Designing a minibinder against a bacterial Cysteine-rich CWC protein

How can a helical binder hold a surface that mixes greasy side chains, exposed backbone and negative charge? This site on the bacterial protein Cysteine-rich CWC poses that problem, with methionines, glycines and acidic residues spread over its strands and loops. Nonpolar groups favor burial, while polar groups need partners to replace the water they lose.

Target sequence: MGMISRVWCGECGYSEHFRSGIGMRHGSLDRCISEFPYWERQKLESLREEKALSDYHFSFVLAQCQTCLNLMDKPFIEFQFQNGSREHSGMCCTYCESESVRLIHEDRLDAARCPYCKEKSLEQQLEGMWD

Starting binder, 71 residues: NEEEDEILLGISYGYLKYLVMEYMKTKDRKKLLEALEILIEMAKEPAKYNEDFKNFYRMLKFVYRFVKYNN

This is the structural model for those sequences.
Amino acid sequence: MGMISRVWCGECGYSEHFRSGIGMRHGSLDRCISEFPYWERQKLESLREEKALSDYHFSFVLAQCQTCLNLMDKPFIEFQFQNGSREHSGMCCTYCESESVRLIHEDRLDAARCPYCKEKSLEQQLEGMWD
Amino acid sequence: NEEEDEILLGISYGYLKYLVMEYMKTKDRKKLLEALEILIEMAKEPAKYNEDFKNFYRMLKFVYRFVKYNN
Repeated sequence: MGMISRVWCGECGYSEHFRSGIGMRHGSLDRCISEFPYWERQKLESLREEKALSDYHFSFVLAQCQTCLNLMDKPFIEFQFQNGSREHSGMCCTYCESESVRLIHEDRLDAARCPYCKEKSLEQQLEGMWD
Repeated sequence: NEEEDEILLGISYGYLKYLVMEYMKTKDRKKLLEALEILIEMAKEPAKYNEDFKNFYRMLKFVYRFVKYNN
């Protein structure tokens, strides 16, 4: 079951909702890859076919663009290959297309800045679930 | 067997949803965290060979981390 969190600024009026985690529908790699836009799915399938996969980890993650500071939820997958190498899905901002997008771990929201006032003042709370 | 695993998974997922709904109402994470520890331990072995249990195991660990650090 995935979670819906509310992220808000303690200093200003910023408040948004985001998906995080893993749904029941994500029981196979093909279903995980289907969460990505078409152009990224082709890249992910190419990586999967070129190397022998040993494992993968999928989740929706909170991310922050370092150019425009917008917060977003994104599908994120890391491949682990039998030769010991790792690759992950791209981090591109859905607002400004910058590739300077940082993953915000669920226990490190203190590392992110409010998109409106730029203060390190963000808080979050679980407010819903998704499958 | 696989039929028993599917039944166990369905019951366990329903129980998790119930506990998360209770947590959202009461803001008391104690029961949810305790149940998650039990469910994580239960799912660990089947996750090695059953893809649905592997997904459930990853899901449980994500929920546990979120609730533990963001109450």

Nothing here is measured in a lab: the structures, and the interface assessments that decide each outcome, come from computer prediction. Each variant is built on and compared with the parent sequence, meaning the best design so far. Mutations are always in the binder, and target residues are identified as such.

Problem. Leu16 in helix 1 packs on target Met1. In helix 3, Arg58 forms a salt bridge with target Asp55 and a hydrogen bond to the backbone of target Tyr56, while Tyr69 rests on target Asp107. What do L16G, R58W and Y69P do together?

Solution. The variant ranks far worse, and no reliable complex is predicted. Glycine and proline tend to destabilize helices, and tryptophan cannot form a salt bridge, so any of the three could be responsible.

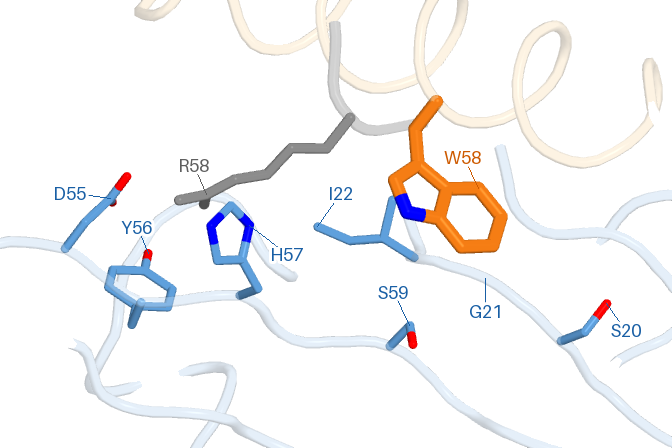
R58W near target Asp55, Tyr56 and His57, with the old side chain gray, the new one orange and target residues blue. Dashes in these pictures mark polar contacts in a single prediction; the description keeps to bonds found in a majority of the models.

Problem. Tyr13 in helix 1 lies against target Met1 and Met24 and hydrogen-bonds to target Asp131. How does Y13R fare?

Solution. This mutation alone is expected to reduce affinity sharply, and the binder's placement becomes uncertain. Arginine could in principle pair with the aspartate, but it probably cannot replace an aromatic ring against the methionines.

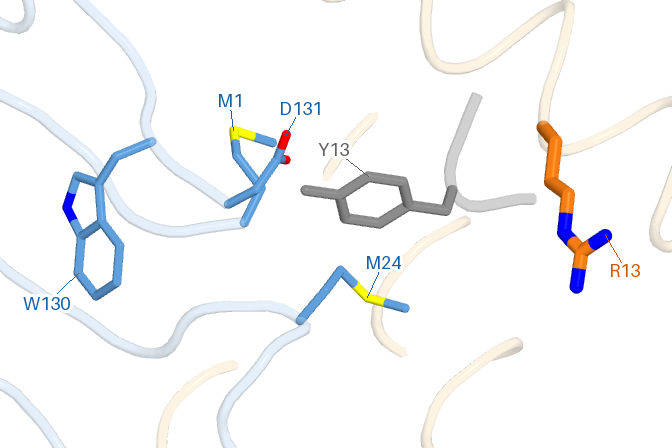
Y13R overlaid on the parent's pose, with target Met1, Met24, Trp130 and Asp131.

Problem. In helix 1, Tyr23 contacts target Leu126, and binder Met24 contacts target Leu126 and Glu127. Lys54 in helix 3 pairs with target Asp55. What follows from Y23L, M24N and K54E?

Solution. The combination underperforms badly in silico, with no dependable pose. Lost nonpolar surface and a new negative charge beside an aspartate are both plausible causes.

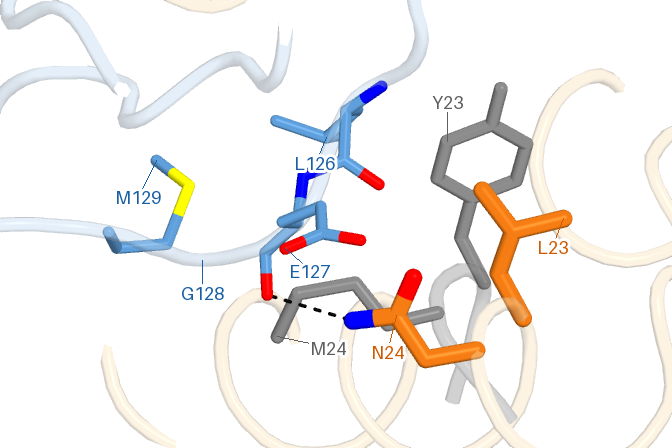
M24N and Y23L beside target Leu126, Glu127, Gly128 and Met129.

Problem. What happens with M24L alone, at the binder methionine that covers target Leu126 and Glu127?

Solution. It ranks worse. Leu24 keeps the same partners and Lys17 gains target Met1, but Phe66 loses target Met3. Branched leucine may seat the binder less comfortably than flexible methionine, though the local contacts show no clear cause.

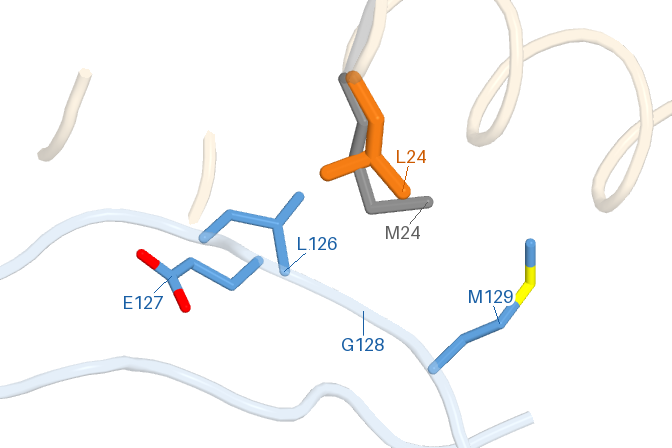
M24L against target Leu126, Glu127, Gly128 and Met129.

Problem. Tyr23 sits on target Leu126, and loop residue Lys27 grazes target Gln125 and Leu126. Phe66 in helix 3 packs among target Met3, Ser5, Glu106, Gln124 and Leu126. What is the effect of Y23F, K27R and F66Q?

Solution. Together they are expected to hurt greatly, and no convincing complex emerges. Replacing the well-surrounded Phe66 ring with a polar amide is the most drastic change, but its effect is not isolated.

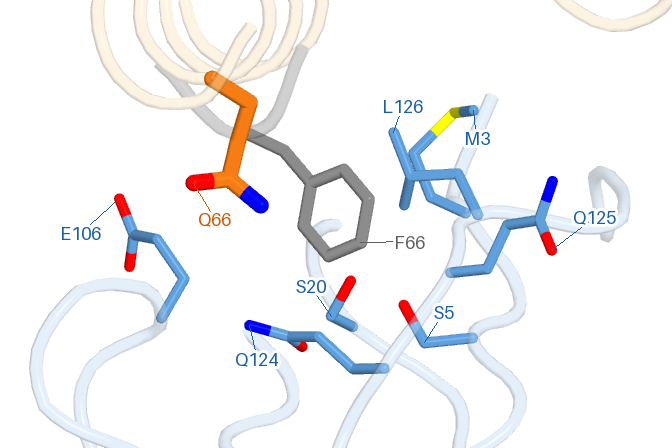
F66Q among target Met3, Ser5, Glu106, Gln124 and Leu126.

Problem. In helix 3, Glu51 only brushes target Gly27 and Tyr56, while Asn55 hydrogen-bonds to the backbone of target Gly23 and touches target Gly27. How do E51A and N55R fare alongside F66Q, at the ring contacting target Met3 and Leu126?

Solution. Predicted affinity falls steeply, and the pose is unresolved. The recurrence of F66Q adds suspicion, although a long arginine might also fit poorly against the target loop.

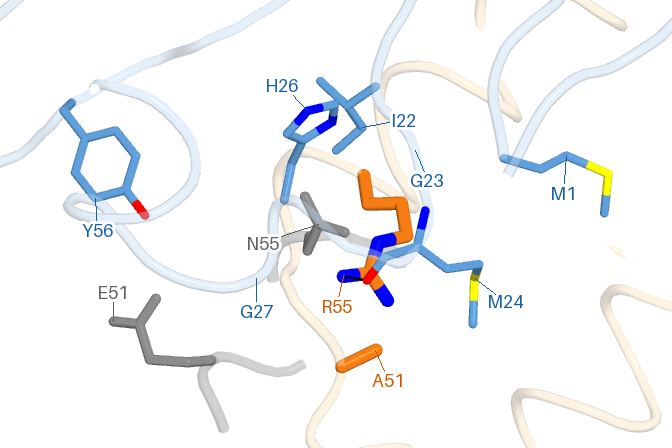
N55R and E51A near target Gly23, His26, Gly27 and Tyr56.

Problem. What does N55S do by itself, given the asparagine's contacts with target Gly23 and Gly27?

Solution. It underperforms in silico. Ser55 bonds to the backbone of target His26 instead. Lys17 gains target Met129 and Arg58 gains target Ile22, but Val20, Met59 and Phe66 lose target Met1, Ile22 and Met3, respectively. Serine may be too small to fill this space without the interface resettling.

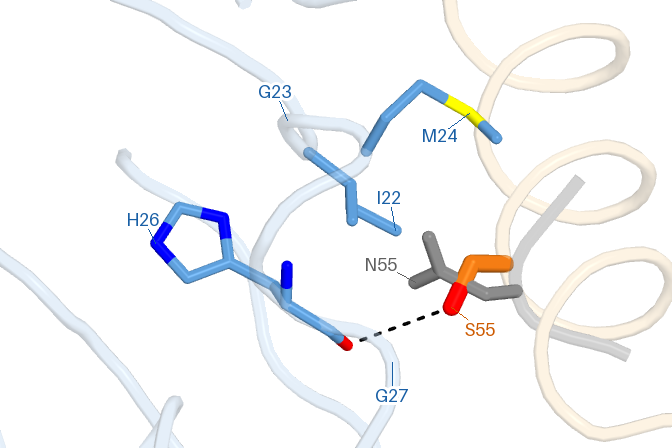
N55S beside target Gly23, Met24, His26 and Gly27.

Problem. Met59 in helix 3 nestles against target Met1, Ile22, Gly23 and Met24. What should be expected of M59L?

Solution. The variant ranks far worse and has no trustworthy pose. Both residues are hydrophobic, so shape is the likely issue: an unbranched chain may fit against this stretch of target where a forked one cannot.

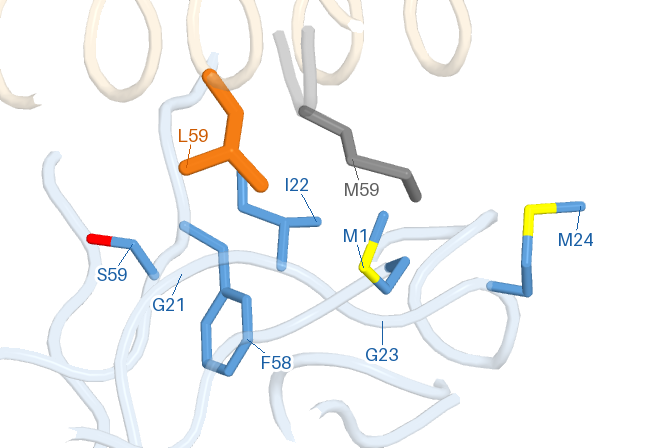
M59L overlaid on the parent's pose, with target Met1, Ile22, Gly23 and Met24.

Problem. Tyr13 packs on target Met1 and Met24 and bonds to target Asp131, which also pairs with Lys17 in helix 1. Arg65 in helix 3 pairs with target Glu106. What comes of Y13F, K17L and R65M?

Solution. A large loss of affinity is predicted, with no well-defined complex. The target's Asp131 loses its polar partners at the same time as its Glu106, which may explain the result without singling out a mutation.

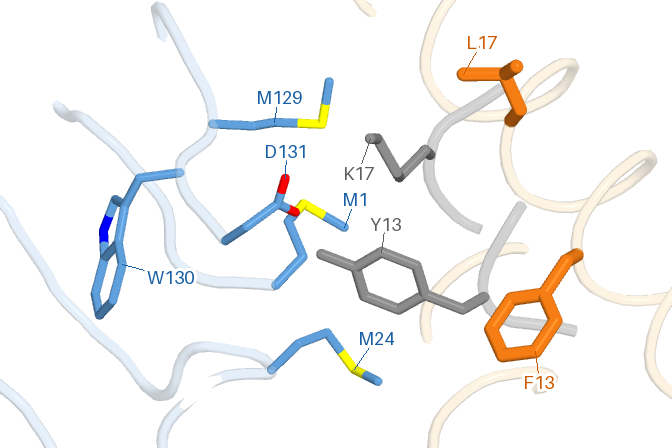
Y13F and K17L overlaid on the parent's pose, near target Met1, Met24, Met129 and Asp131.

Problem. Leu16 touches target Met1, binder Met24 touches target Leu126 and Glu127, and Arg58 engages target Asp55 and Tyr56. How do L16A, M24L and R58K perform?

Solution. They underperform heavily in silico, leaving the binding mode uncertain. M24L is already unfavorable alone, and trimming Leu16 may leave a gap, but the individual costs cannot be separated.

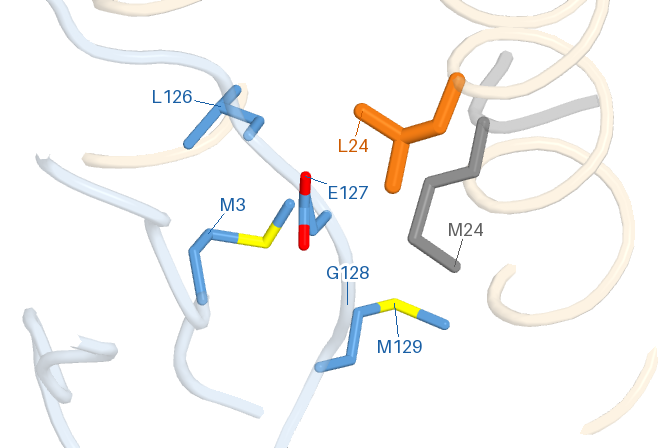
M24L with target Met3, Leu126, Glu127 and Met129.

Problem. Tyr23 contacts target Leu126, Met59 lies on target Met1 and the Ile22 to Met24 stretch, and Phe66 sits among target Met3, Leu126 and their neighbors. What do Y23F, M59L and F66W yield?

Solution. This set ranks far worse, again without a credible pose. M59L does as much alone, so little can be learned about the two aromatic swaps.

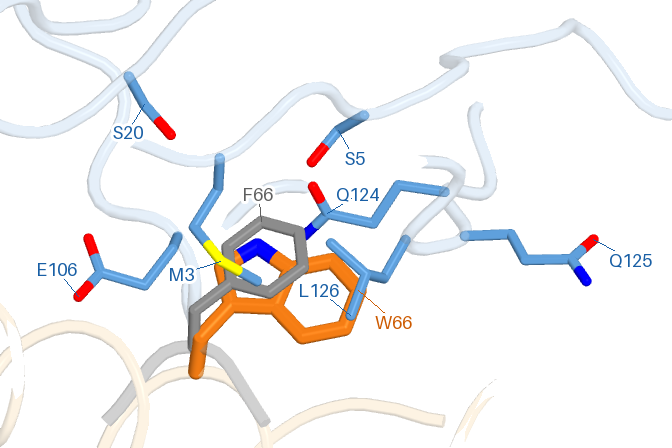
F66W among target Met3, Ser5, Glu106, Gln124 and Leu126.

Problem. Phe62 in helix 3 packs on target Met3, Ser20 and Gly21. What does F62L change?

Solution. The ranking is essentially unchanged, so the parent stays. Leu62 contacts target Met3, Ser20 and Glu106 in a shifted pose. Val20 trades target Met1 for Leu126 and Asn55 gains target Ile22, while Tyr13 loses its bond to target Asp131 and Met21 leaves target Met129. A ring appears optional here.

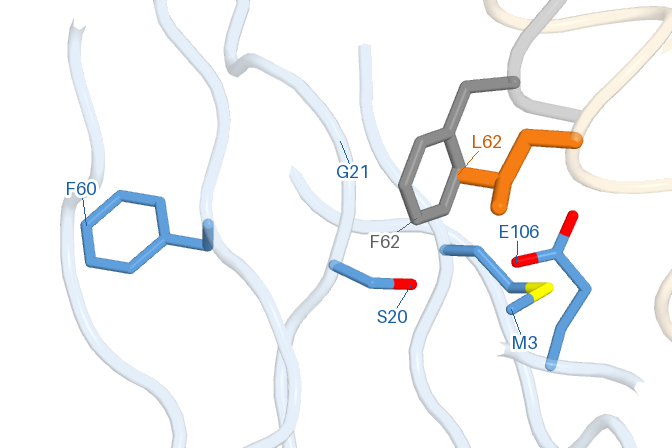
F62L near target Met3, Ser20, Gly21 and Glu106.

Problem. Asp52 in helix 3 makes only glancing contact with target Gly27. How does D52F compare?

Solution. It is expected to hurt. Phe52 packs on target Gly27, but Asn55 loses both that contact and its bond to target Gly23. The ring seems to displace a more useful interaction.

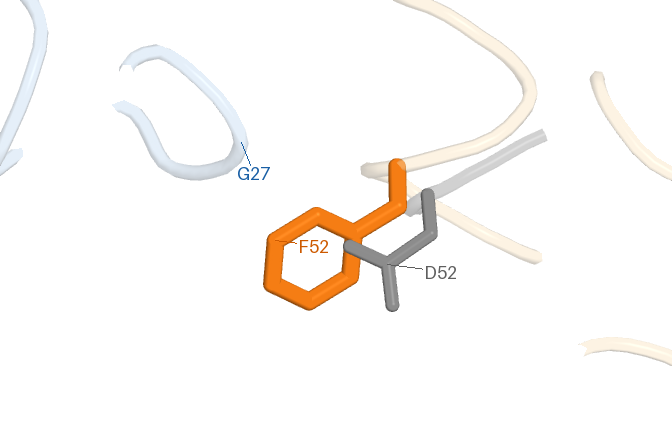
D52F beside target Gly27.

Problem. The parent's Asn55 still bonds to the backbone of target Gly23 and touches target Gly27. What is the result of N55H?

Solution. This mutation is expected to enhance affinity, and the variant becomes the parent sequence. His55 hydrogen-bonds to the backbone of target Gly23 and His26 and packs on target Met24, His26 and Gly27. Its compact ring probably suits the loop by combining polar nitrogens with a broader surface than asparagine or serine offers.

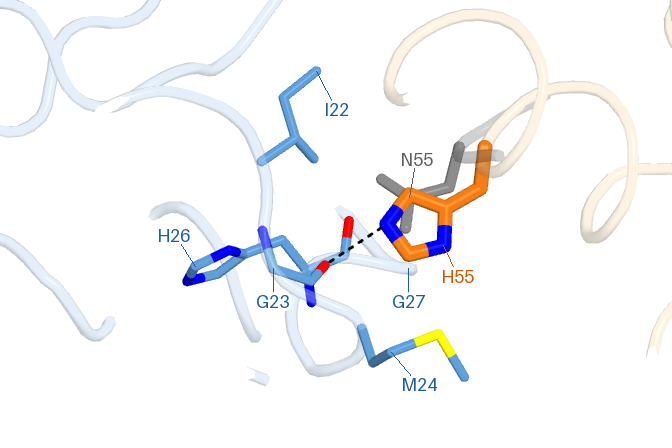
N55H beside target Gly23, Met24, His26 and Gly27.

Problem. In this parent, Tyr13 contacts target Met1, Met24 and Asp131, Phe62 contacts target Met3, Ser20, Gly21 and Ser59, and Arg65 pairs with target Glu106 and Asp107. What about Y13G, F62P and R65Q?

Solution. The variant ranks far below its parent and cannot be placed reliably. Stripping away the Tyr13 ring or putting proline within helix 3 could each account for this.

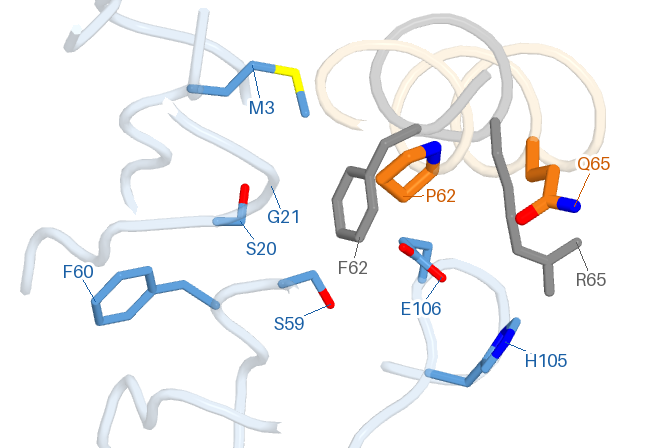
F62P and R65Q overlaid on the parent's pose, near target Met3, Ser20, Gly21 and Glu106.

Problem. Arg58 pairs with target Asp55 and bonds to the backbone of target Tyr56. What does R58K do on its own?

Solution. It outperforms the parent in silico and is carried forward with His55. Lys58 makes the same interactions, so the contacts do not explain the gain. Its earlier appearance with L16A and M24L shows how a group result can mask a useful mutation.

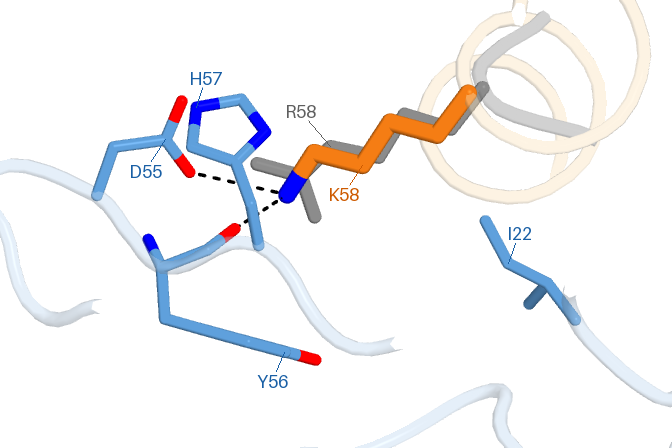
R58K near target Ile22, Asp55, Tyr56 and His57.

Problem. Lys27 skims target Gln125 and Leu126, Phe62 covers target Met3, Ser20, Gly21 and Ser59, and Tyr69 now rests on target Glu106 and Asp107. How do K27R, F62V and Y69R compare with the parent?

Solution. The trio is expected to help, and all three join the parent sequence. Arg27 packs on target Gln125 and bonds to the backbone of target Leu126, and Val62 contacts target Ile22. Arg69 keeps the tyrosine's partners and forms salt bridges with them. The added polar interactions plausibly contribute, but no single mutation can take the credit.

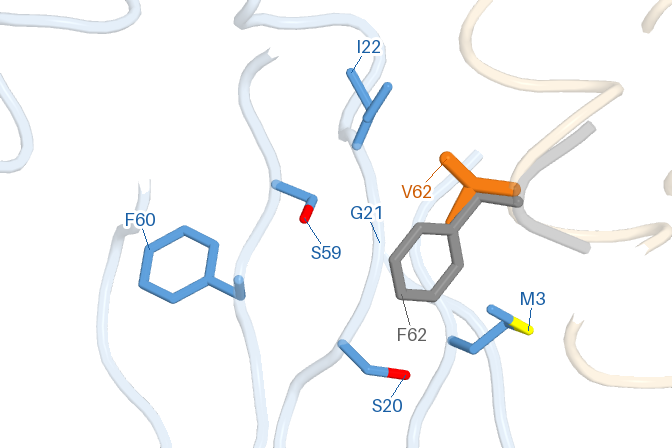
F62V near target Met3, Ser20, Gly21 and Ile22.

Problem. Arg69 packs against and forms salt bridges with target Glu106 and Asp107. What is the effect of R69K?

Solution. The two rank about level, and arginine is retained. Lys69 keeps the packing without the salt bridges, suggesting that these particular ion pairs add little.

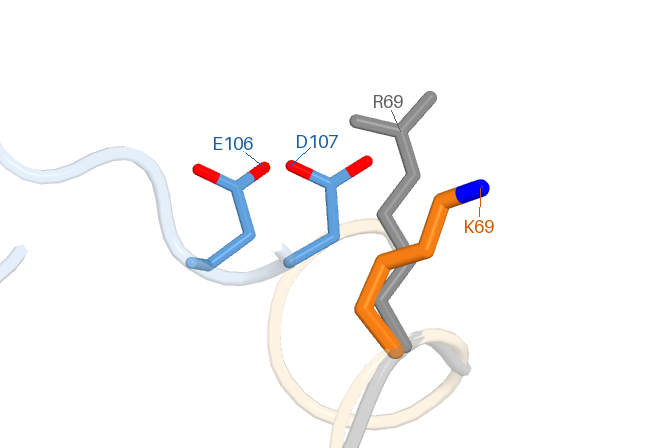
R69K beside target Glu106 and Asp107.

Problem. Arg65 lies against target Glu106 and forms a salt bridge with it. What does the charge reversal R65E do?

Solution. Predicted affinity hardly moves, and the parent stands. Glu65 has no persistent target contact, and Arg69 loses its salt bridge to target Glu106. Water may screen the charges here enough to make the reversal tolerable.

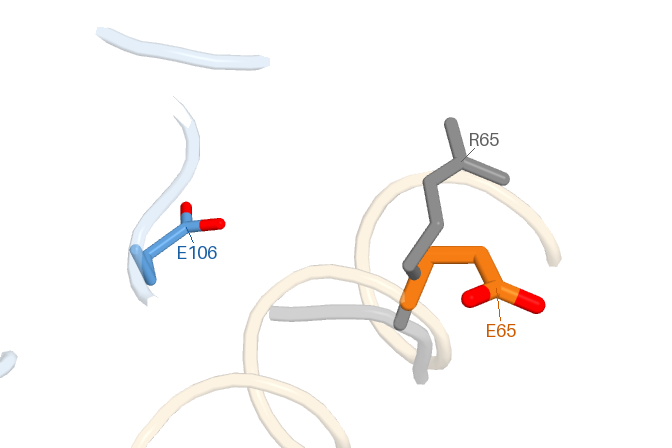
R65E near target Glu106.

The best design overall carries K27R, N55H, R58K, F62V and Y69R. It ranks far better than the start and has a confidently predicted interface.

Final binder: NEEEDEILLGISYGYLKYLVMEYMKTRDRKKLLEALEILIEMAKEPAKYNEDFKHFYKMLKVVYRFVKRNN

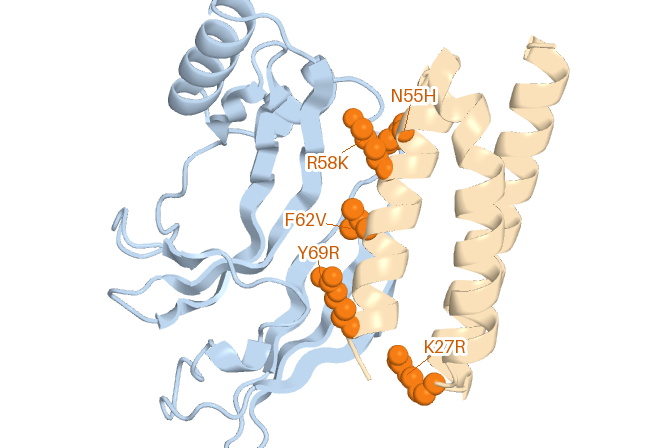
The final complex, with the target pale blue, the binder pale orange and side chains that differ from the start as orange spheres.

For this target, the predictions favor well-shaped packing supported by hydrogen bonds to exposed backbone. Binder Tyr13 and Met59 cover target Met1 and Met24, and are the clearest residues to preserve. Binder position 24 prefers methionine to leucine against target Leu126. Nonpolar Leu16, Val20, Met21, Tyr23, Val63 and Phe66 complete the packing, though none is tested alone.

At binder position 55, histidine is favored for the target loop from Gly23 to Gly27. At position 58, lysine is preferred to arginine, pairing with target Asp55 alongside binder Lys54. Arg27 and Arg69 are supported only as a group with Val62. Position 62 accepts smaller aliphatic side chains, and the charge pairing of positions 65 and 69 with target Glu106 and Asp107 appears forgiving.

The predictions argue against arginine at binder position 13, leucine at 24 or 59, serine at 55 and phenylalanine at 52. Glycine or proline in the contacting helices and glutamine at 66 also warrant caution, although that evidence comes only from combined mutations.